The target is the hemoglobin-like protein YjbI from Hyphomicrobiales.

Target sequence: MNEVVQKGRSLYHELGGEEAIRRLVDIFYDIVEQDEDAAELHLLHRRGHGVAHSREEQFNYLCGFFGGPSYYVQKHGHSRLKEIHEHVAIGPELRDLWLKCMRQAVDKAELPERLQDLILRHFTFAAETTRNRE

Starting binder: NNLDYYSEEFVEETLEEVQEMVKNSSSKFLKKMSKDTLREMVVVMISLSDDSMSEEQAKERIVEAFGQGILL

Modelled complex:
Amino acid sequence: MNEVVQKGRSLYHELGGEEAIRRLVDIFYDIVEQDEDAAELHLLHRRGHGVAHSREEQFNYLCGFFGGPSYYVQKHGHSRLKEIHEHVAIGPELRDLWLKCMRQAVDKAELPERLQDLILRHFTFAAETTRNRE
Amino acid sequence: NNLDYYSEEFVEETLEEVQEMVKNSSSKFLKKMSKDTLREMVVVMISLSDDSMSEEQAKERIVEAFGQGILL
Repeated sequence: MNEVVQKGRSLYHELGGEEAIRRLVDIFYDIVEQDEDAAELHLLHRRGHGVAHSREEQFNYLCGFFGGPSYYVQKHGHSRLKEIHEHVAIGPELRDLWLKCMRQAVDKAELPERLQDLILRHFTFAAETTRNRE
Repeated sequence: NNLDYYSEEFVEETLEEVQEMVKNSSSKFLKKMSKDTLREMVVVMISLSDDSMSEEQAKERIVEAFGQGILL
């Protein structure tokens, strides 16, 4: 059926560009801060550079993650998740908690319905790639 | 027409490398992803490729991205 693959609009553009990514990230971190089920993830951020820092870093990262502006690379020189997270212990429980929060955020972010499952599959692959503990 | 395309052969070659990566992984989590799911992800990453890259360069970067958790 598809003998060729059309290059074209990025997933970033199809999701709604910078405004959509900002909305997704803000909803995600609101869930992390406010949902008692996310307490372990919230604590992890508080022990680090804080949630406000993470909101900006995640926004910068996800813009490039979906094919938009590479803000994170511009600031840090690379965007390799394994290296970014190598000093943080991430086991299956934290991976799954992150994905649970992100699934809730995707549900609320007013993203095109046809794309929600696709981006969650990308998030799933990326989250497991980042896992560094059994 | 002026649209840029990648061949189906390129898509399948890239998918095979990603599948080999998943097969060699110890992650049960990744091994649950179907071939169809991985193909859709590969197609998305190909669509994000820089027009200036050769197919070989794009394949290498896409496979690396799966292994390091990035998109192009």

All structures and outcomes described here come from prediction, and none has been measured.

The first design carries the swap D4E and is a predicted gain. Asp4, in a loop near the binder's N-terminus, rests against the target's Lys7 and shares a backbone hydrogen bond with it. Glu4 keeps both contacts and adds a salt bridge, probably because its longer side chain brings the carboxylate within reach of the lysine. This design becomes the reference against which the next is judged.

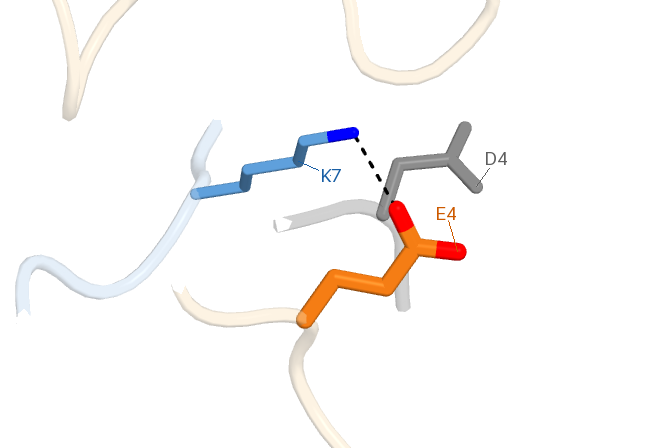
D4E beside the target's Lys7, with the old side chain in gray, the new one in orange and the target in blue. Dashes in these pictures mark polar contacts in a single prediction; the text goes by what most predictions agree on, which may be fewer bonds.

L48Q and G69L together are predicted to destabilize the complex severely. In the reference, the binder's Leu48 lies against the target's Ser10 and Leu11, and the backbone of binder Gly69 hydrogen-bonds to the target's Tyr61. The altered binder cannot be placed reliably. Losing a hydrophobic side chain or a flexible glycine could each be responsible.

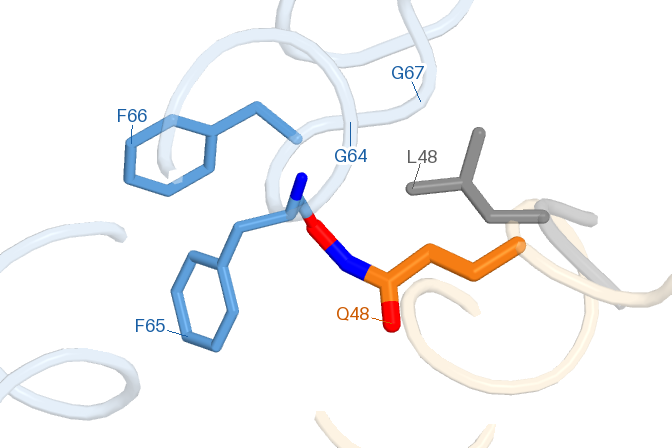
L48Q near the target's Gly64, Phe65, Phe66 and Gly67, with the old binder overlaid on the new pose.

The swap L71P is expected to hurt. Leu71, in the binder's tail, touches the target's Glu57, Gln58, Tyr61, Tyr72 and Leu81, and its backbone hydrogen-bonds to Gln58. Proline offers less hydrophobic reach and restricts the backbone, which may explain why no dependable binding arrangement emerges.

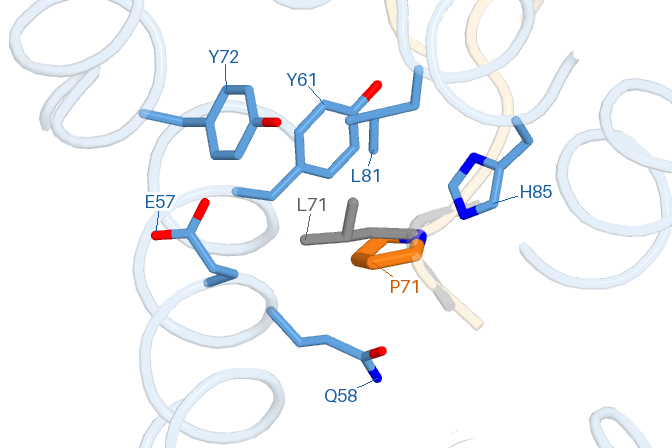
L71P among the target's Glu57, Gln58, Tyr61, Tyr72, Leu81 and His85.

Pairing Y5N with S27Y brings a large predicted loss. The binder's Tyr5 sits in a short strand alongside the target's Val4, Val5 and Gln6, while its loop residue Ser27 hydrogen-bonds to the target's Glu128. One site loses an aromatic ring and the other must accommodate one, but the new pose is too uncertain to show which matters.

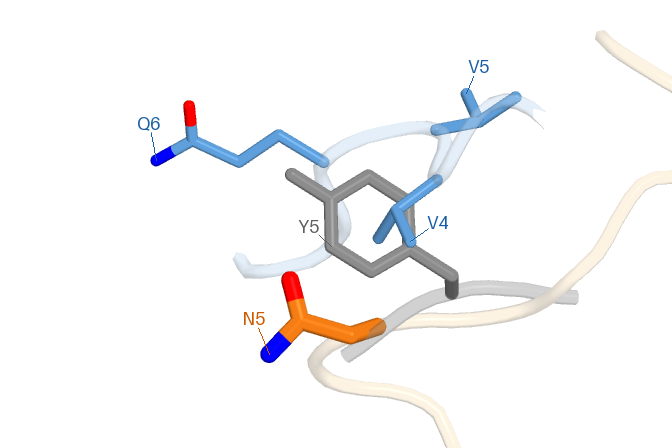
Y5N alongside the target's Val4, Val5 and Gln6.

V44S, in the binder's third helix, is computed to be strongly favorable. Valine contacts the target's Leu118, whereas serine meets the target's Leu11 and hydrogen-bonds to its His122. The likely lesson is that a histidine among hydrophobic residues still benefits from a polar partner, which a small hydroxyl group can supply without crowding. The reference now carries D4E and V44S.

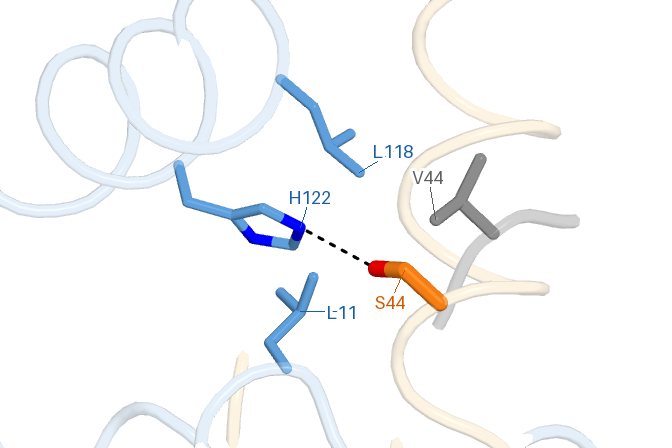
V44S with the target's Leu11, Leu118 and His122.

A design combining T37D and I70A is expected to hurt badly. Binder Asp37 keeps threonine's contact with the target's Arg121 and adds a salt bridge. In the binder's tail, however, Ile70 nestles among the target's Tyr61, Phe65, Trp98, Phe123, Ala126 and Ala127, while Ala70 touches only the target's Arg80, and neighboring Leu71 changes partners. Vacating this aromatic pocket is the more plausible cause, although the swaps are not tested separately.

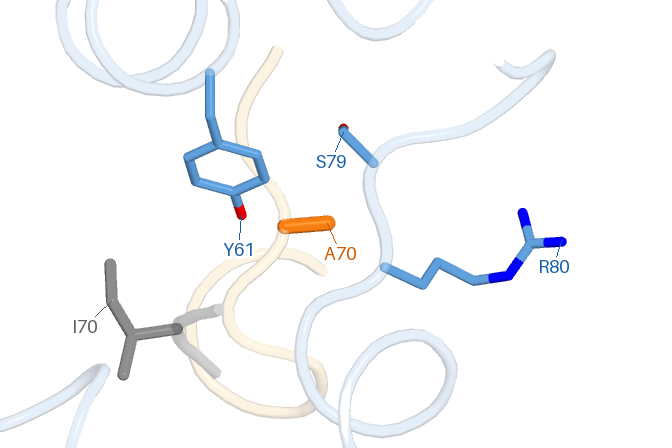
I70A near the target's Tyr61, Ser79 and Arg80, with the old binder overlaid on the new pose.

With I46L, in the third helix, the predicted loss is large. Isoleucine touches the target's Val5 and Lys7, and leucine keeps only Val5. Nearby, the binder's Ser44 and Ser47 part from the target's Leu11 and Ser10, respectively. Since the old and new side chains are isomers, shape appears to matter here beyond hydrophobicity alone.

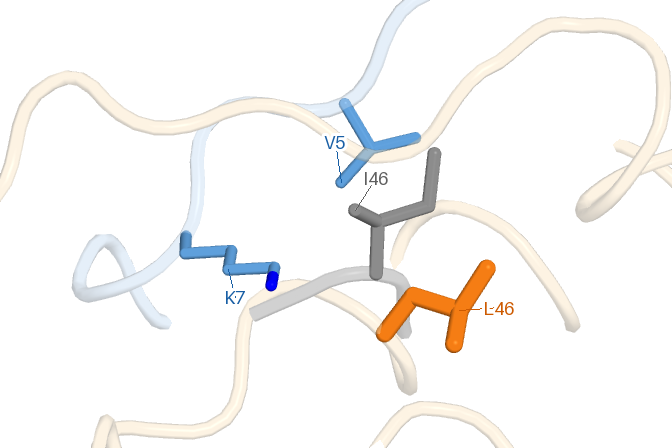
I46L beside the target's Val5 and Lys7.

F29P is computed to be neutral. Phe29, in the binder's second helix, leans on the target's Arg95, Thr124 and Glu128, whereas proline merely grazes Arg95 and Thr124. The ring may be dispensable, or contacts gained at the binder's N-terminus may compensate. These include the Glu4 salt bridge, which comes and goes between models. The swap is not kept.

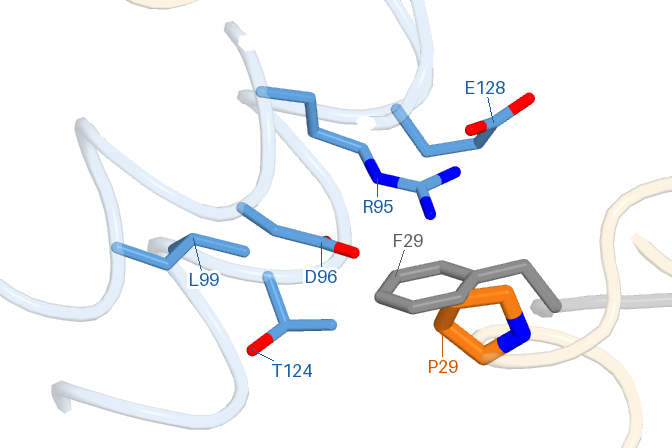
F29P facing the target's Arg95, Asp96, Leu99, Thr124 and Glu128.

The swap Q68V leaves predicted stability essentially unchanged. In the reference, Gln68 of the binder's fourth helix only brushes the target's Tyr61, Ser79 and Thr129. Valine settles against the target's Phe65, but this hydrophobic contact brings no evident advantage, so glutamine stays.

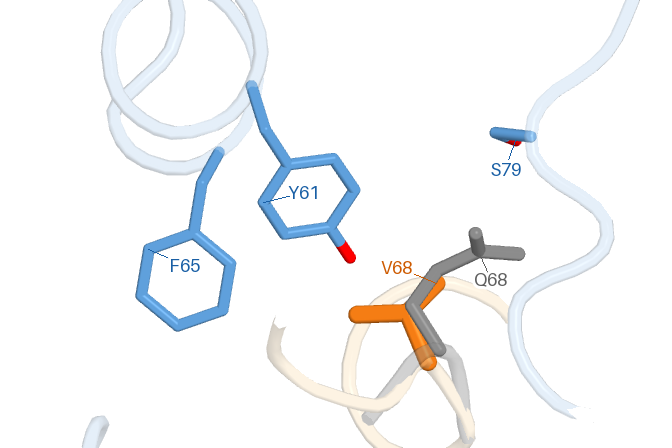
Q68V with the target's Tyr61, Phe65 and Ser79.

T37W is predicted to destabilize the complex. From the third helix, threonine touches the target's Arg121. Tryptophan extends to the target's Thr124 and Phe125 as well, and its backbone hydrogen-bonds to Arg121. Meanwhile the binder's Met33 loses its hold on Arg121 and Phe125, suggesting that the indole wins its contacts by displacing a neighbor.

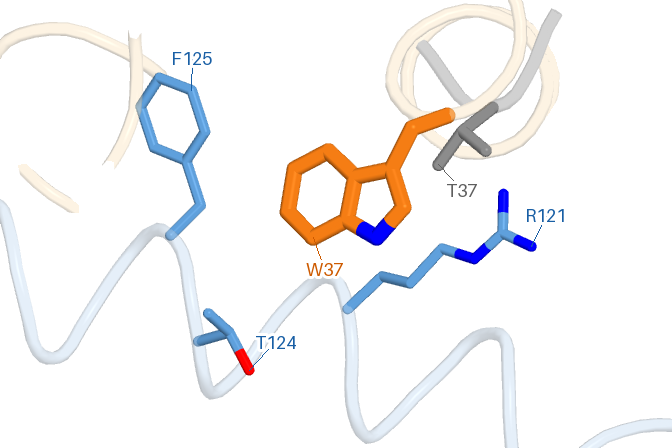
T37W against the target's Arg121, Thr124 and Phe125.

Made together in the third helix, V43E and M45K are expected to help. Glu43 gives up valine's contact with the target's Val5 and finds no lasting partner on the target, while Lys45 lies against the target's His122 just as methionine does. The contacts do not explain the gain, and neither swap can be credited alone. Both join the reference.

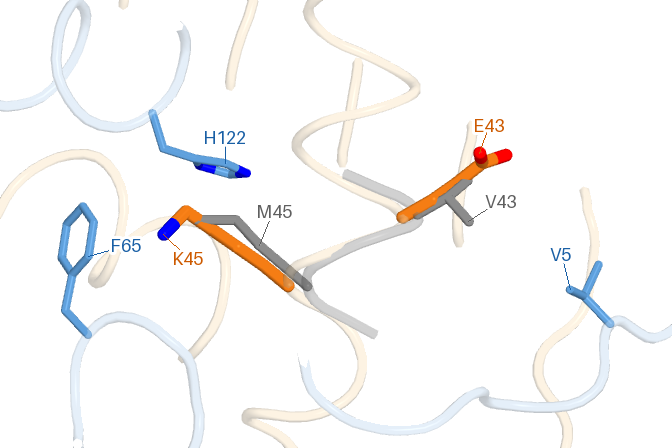
V43E and M45K with the target's Val5, Phe65 and His122.

L30F, in the binder's second helix, is computed to be unfavorable. Phenylalanine retains leucine's contacts with the target's Phe125 and Glu128 and also reaches Thr129. Yet the binder's Ile70 loses touch with Tyr61, Phe65 and Phe123 in the target's pocket. Extra bulk at this position seems to unseat the tail.

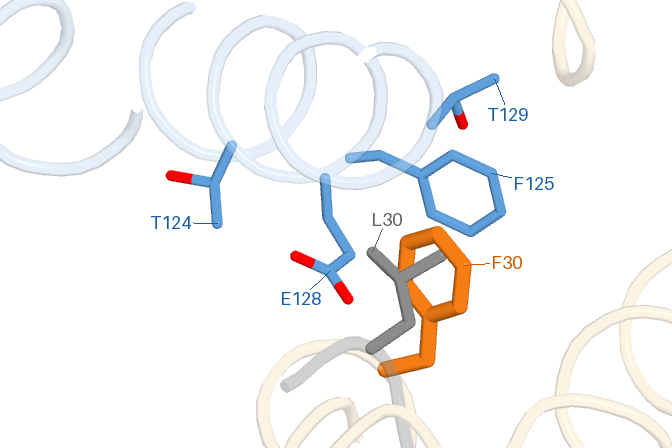
L30F near the target's Thr124, Phe125, Glu128 and Thr129.

The design with M41I shows a large predicted loss. Met41 extends from the binder's third helix to the target's Arg121, His122 and Phe125. With isoleucine, no trustworthy pose is found. A flexible, unbranched side chain may fit among these residues in a way that one branched near the backbone cannot.

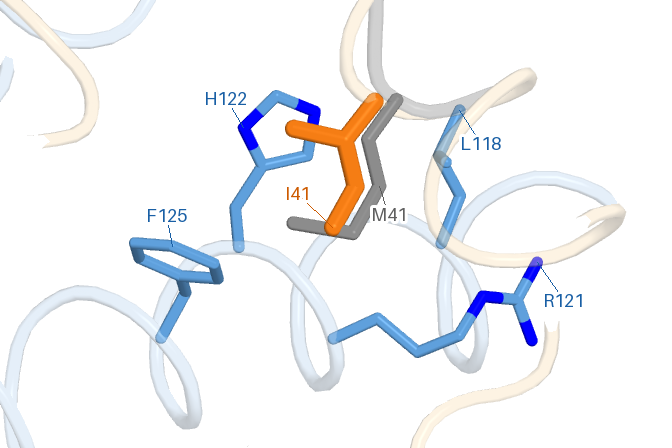
M41I among the target's Leu118, Arg121, His122 and Phe125.

F29Y combined with M41V is predicted to destabilize the complex greatly. In the reference, binder Phe29 touches the target's Arg95, Leu99, Thr124 and Glu128, and Met41 occupies the site just described. The new binder's placement is uncertain. Because position 29 tolerates proline and position 41 fares poorly with isoleucine, suspicion falls on the similarly branched valine, though tyrosine may contribute.

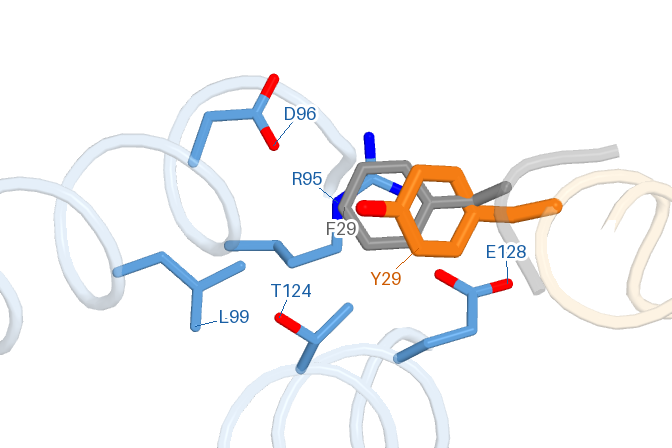
F29Y facing the target's Arg95, Asp96, Leu99, Thr124 and Glu128.

M41Y is computed to be highly unfavorable. Tyrosine still meets the target's Arg121 and Phe125 and adds a hydrogen bond to the Arg121 backbone, but it loses His122. The binder's Met21, Met33 and Thr37 also shed contacts along this target helix. A rigid ring apparently cannot reproduce methionine's fit either.

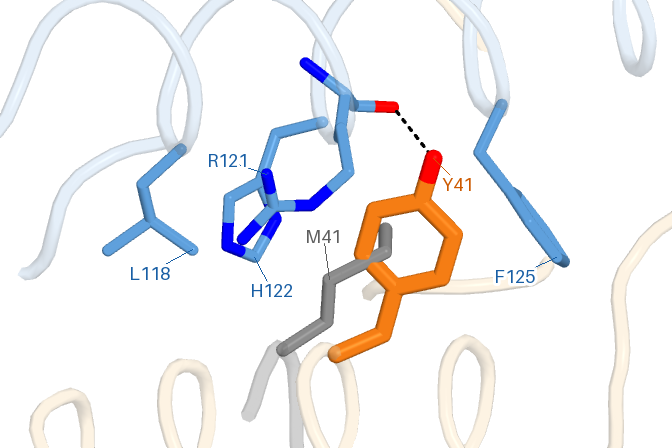
M41Y among the target's Leu118, Arg121, His122 and Phe125.

The loop swap D50W gives a predicted loss. Both aspartate and tryptophan make only glancing contact with the target's Lys7, but the backbone of the binder's Ser49 loses its hydrogen bond to that lysine. The cost may therefore be indirect, arising from a change in the loop's shape.

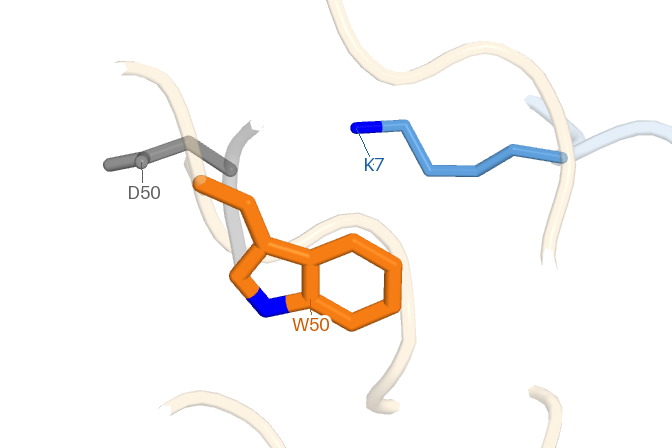
D50W near the target's Lys7.

I46W is expected to hurt considerably. Tryptophan touches the target's Lys7 as isoleucine does, so the contacts offer no explanation. Taken with the leucine result, it suggests that this position depends on isoleucine's particular shape.

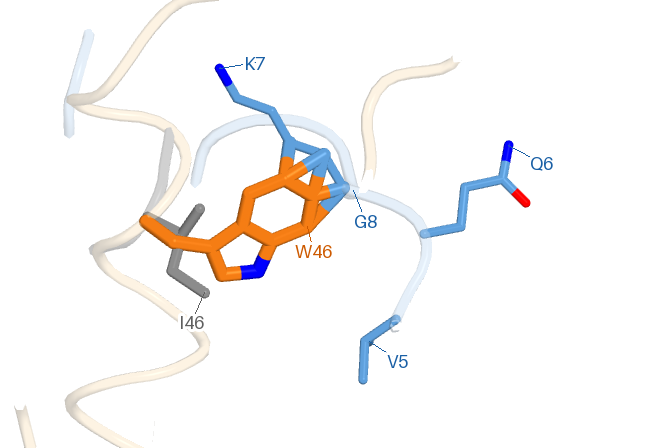
I46W alongside the target's Val5, Gln6, Lys7 and Gly8.

For L30W, the predicted loss is large. Tryptophan keeps leucine's contacts with the target's Phe125 and Glu128, adds Thr129 and hydrogen-bonds to the Phe125 backbone. As with phenylalanine, however, the binder's Ile70 withdraws from the target's Tyr61, Phe65 and Phe123. Both aromatic swaps appear to trade valuable packing in the pocket for lesser contacts outside it.

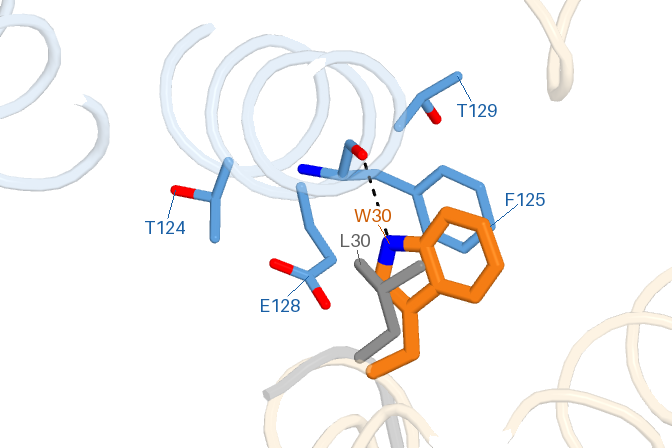
L30W near the target's Thr124, Phe125, Glu128 and Thr129.

The best design overall carries D4E, V43E, V44S and M45K. It represents a large predicted gain over the starting binder, and its interface is modelled with confidence.

Final binder: NNLEYYSEEFVEETLEEVQEMVKNSSSKFLKKMSKDTLREMVESKISLSDDSMSEEQAKERIVEAFGQGILL

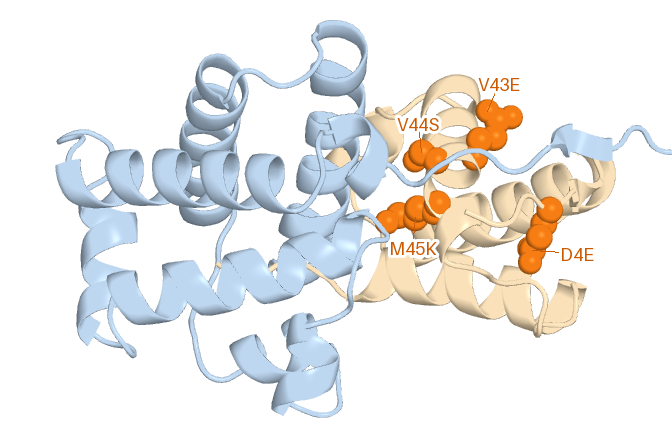
The final complex, with the target in pale blue, the binder in pale orange and the side chains changed by D4E, V43E, V44S and M45K as orange spheres.

The predictions favor a binder that engages YjbI's N-terminal strand, the helix bearing His122 and Phe125, and the neighboring aromatic pocket. Along the strand, the binder's Glu4, Tyr6 and Glu8 pair with the target's backbone, Tyr5 supplies an aromatic surface, and Glu4 and Ile46 meet the target's Lys7. On the helix, the preferred binder residues are a flexible methionine at 41, a leucine at 30 against the target's Phe125, and a small polar serine at 44 to hydrogen-bond with the target's His122. Glu43 and Lys45 are favored as a pair, for reasons that remain unclear. In the binder's tail, hydrophobic Ile70 should stay seated in the pocket, with Leu71 beside it.

The predictions disfavor aromatic bulk at binder positions 30, 37, 41, 46 and 50, branching at 41, leucine at 46 and proline at 71. An added contact is not expected to help when it comes at the expense of the packing around it.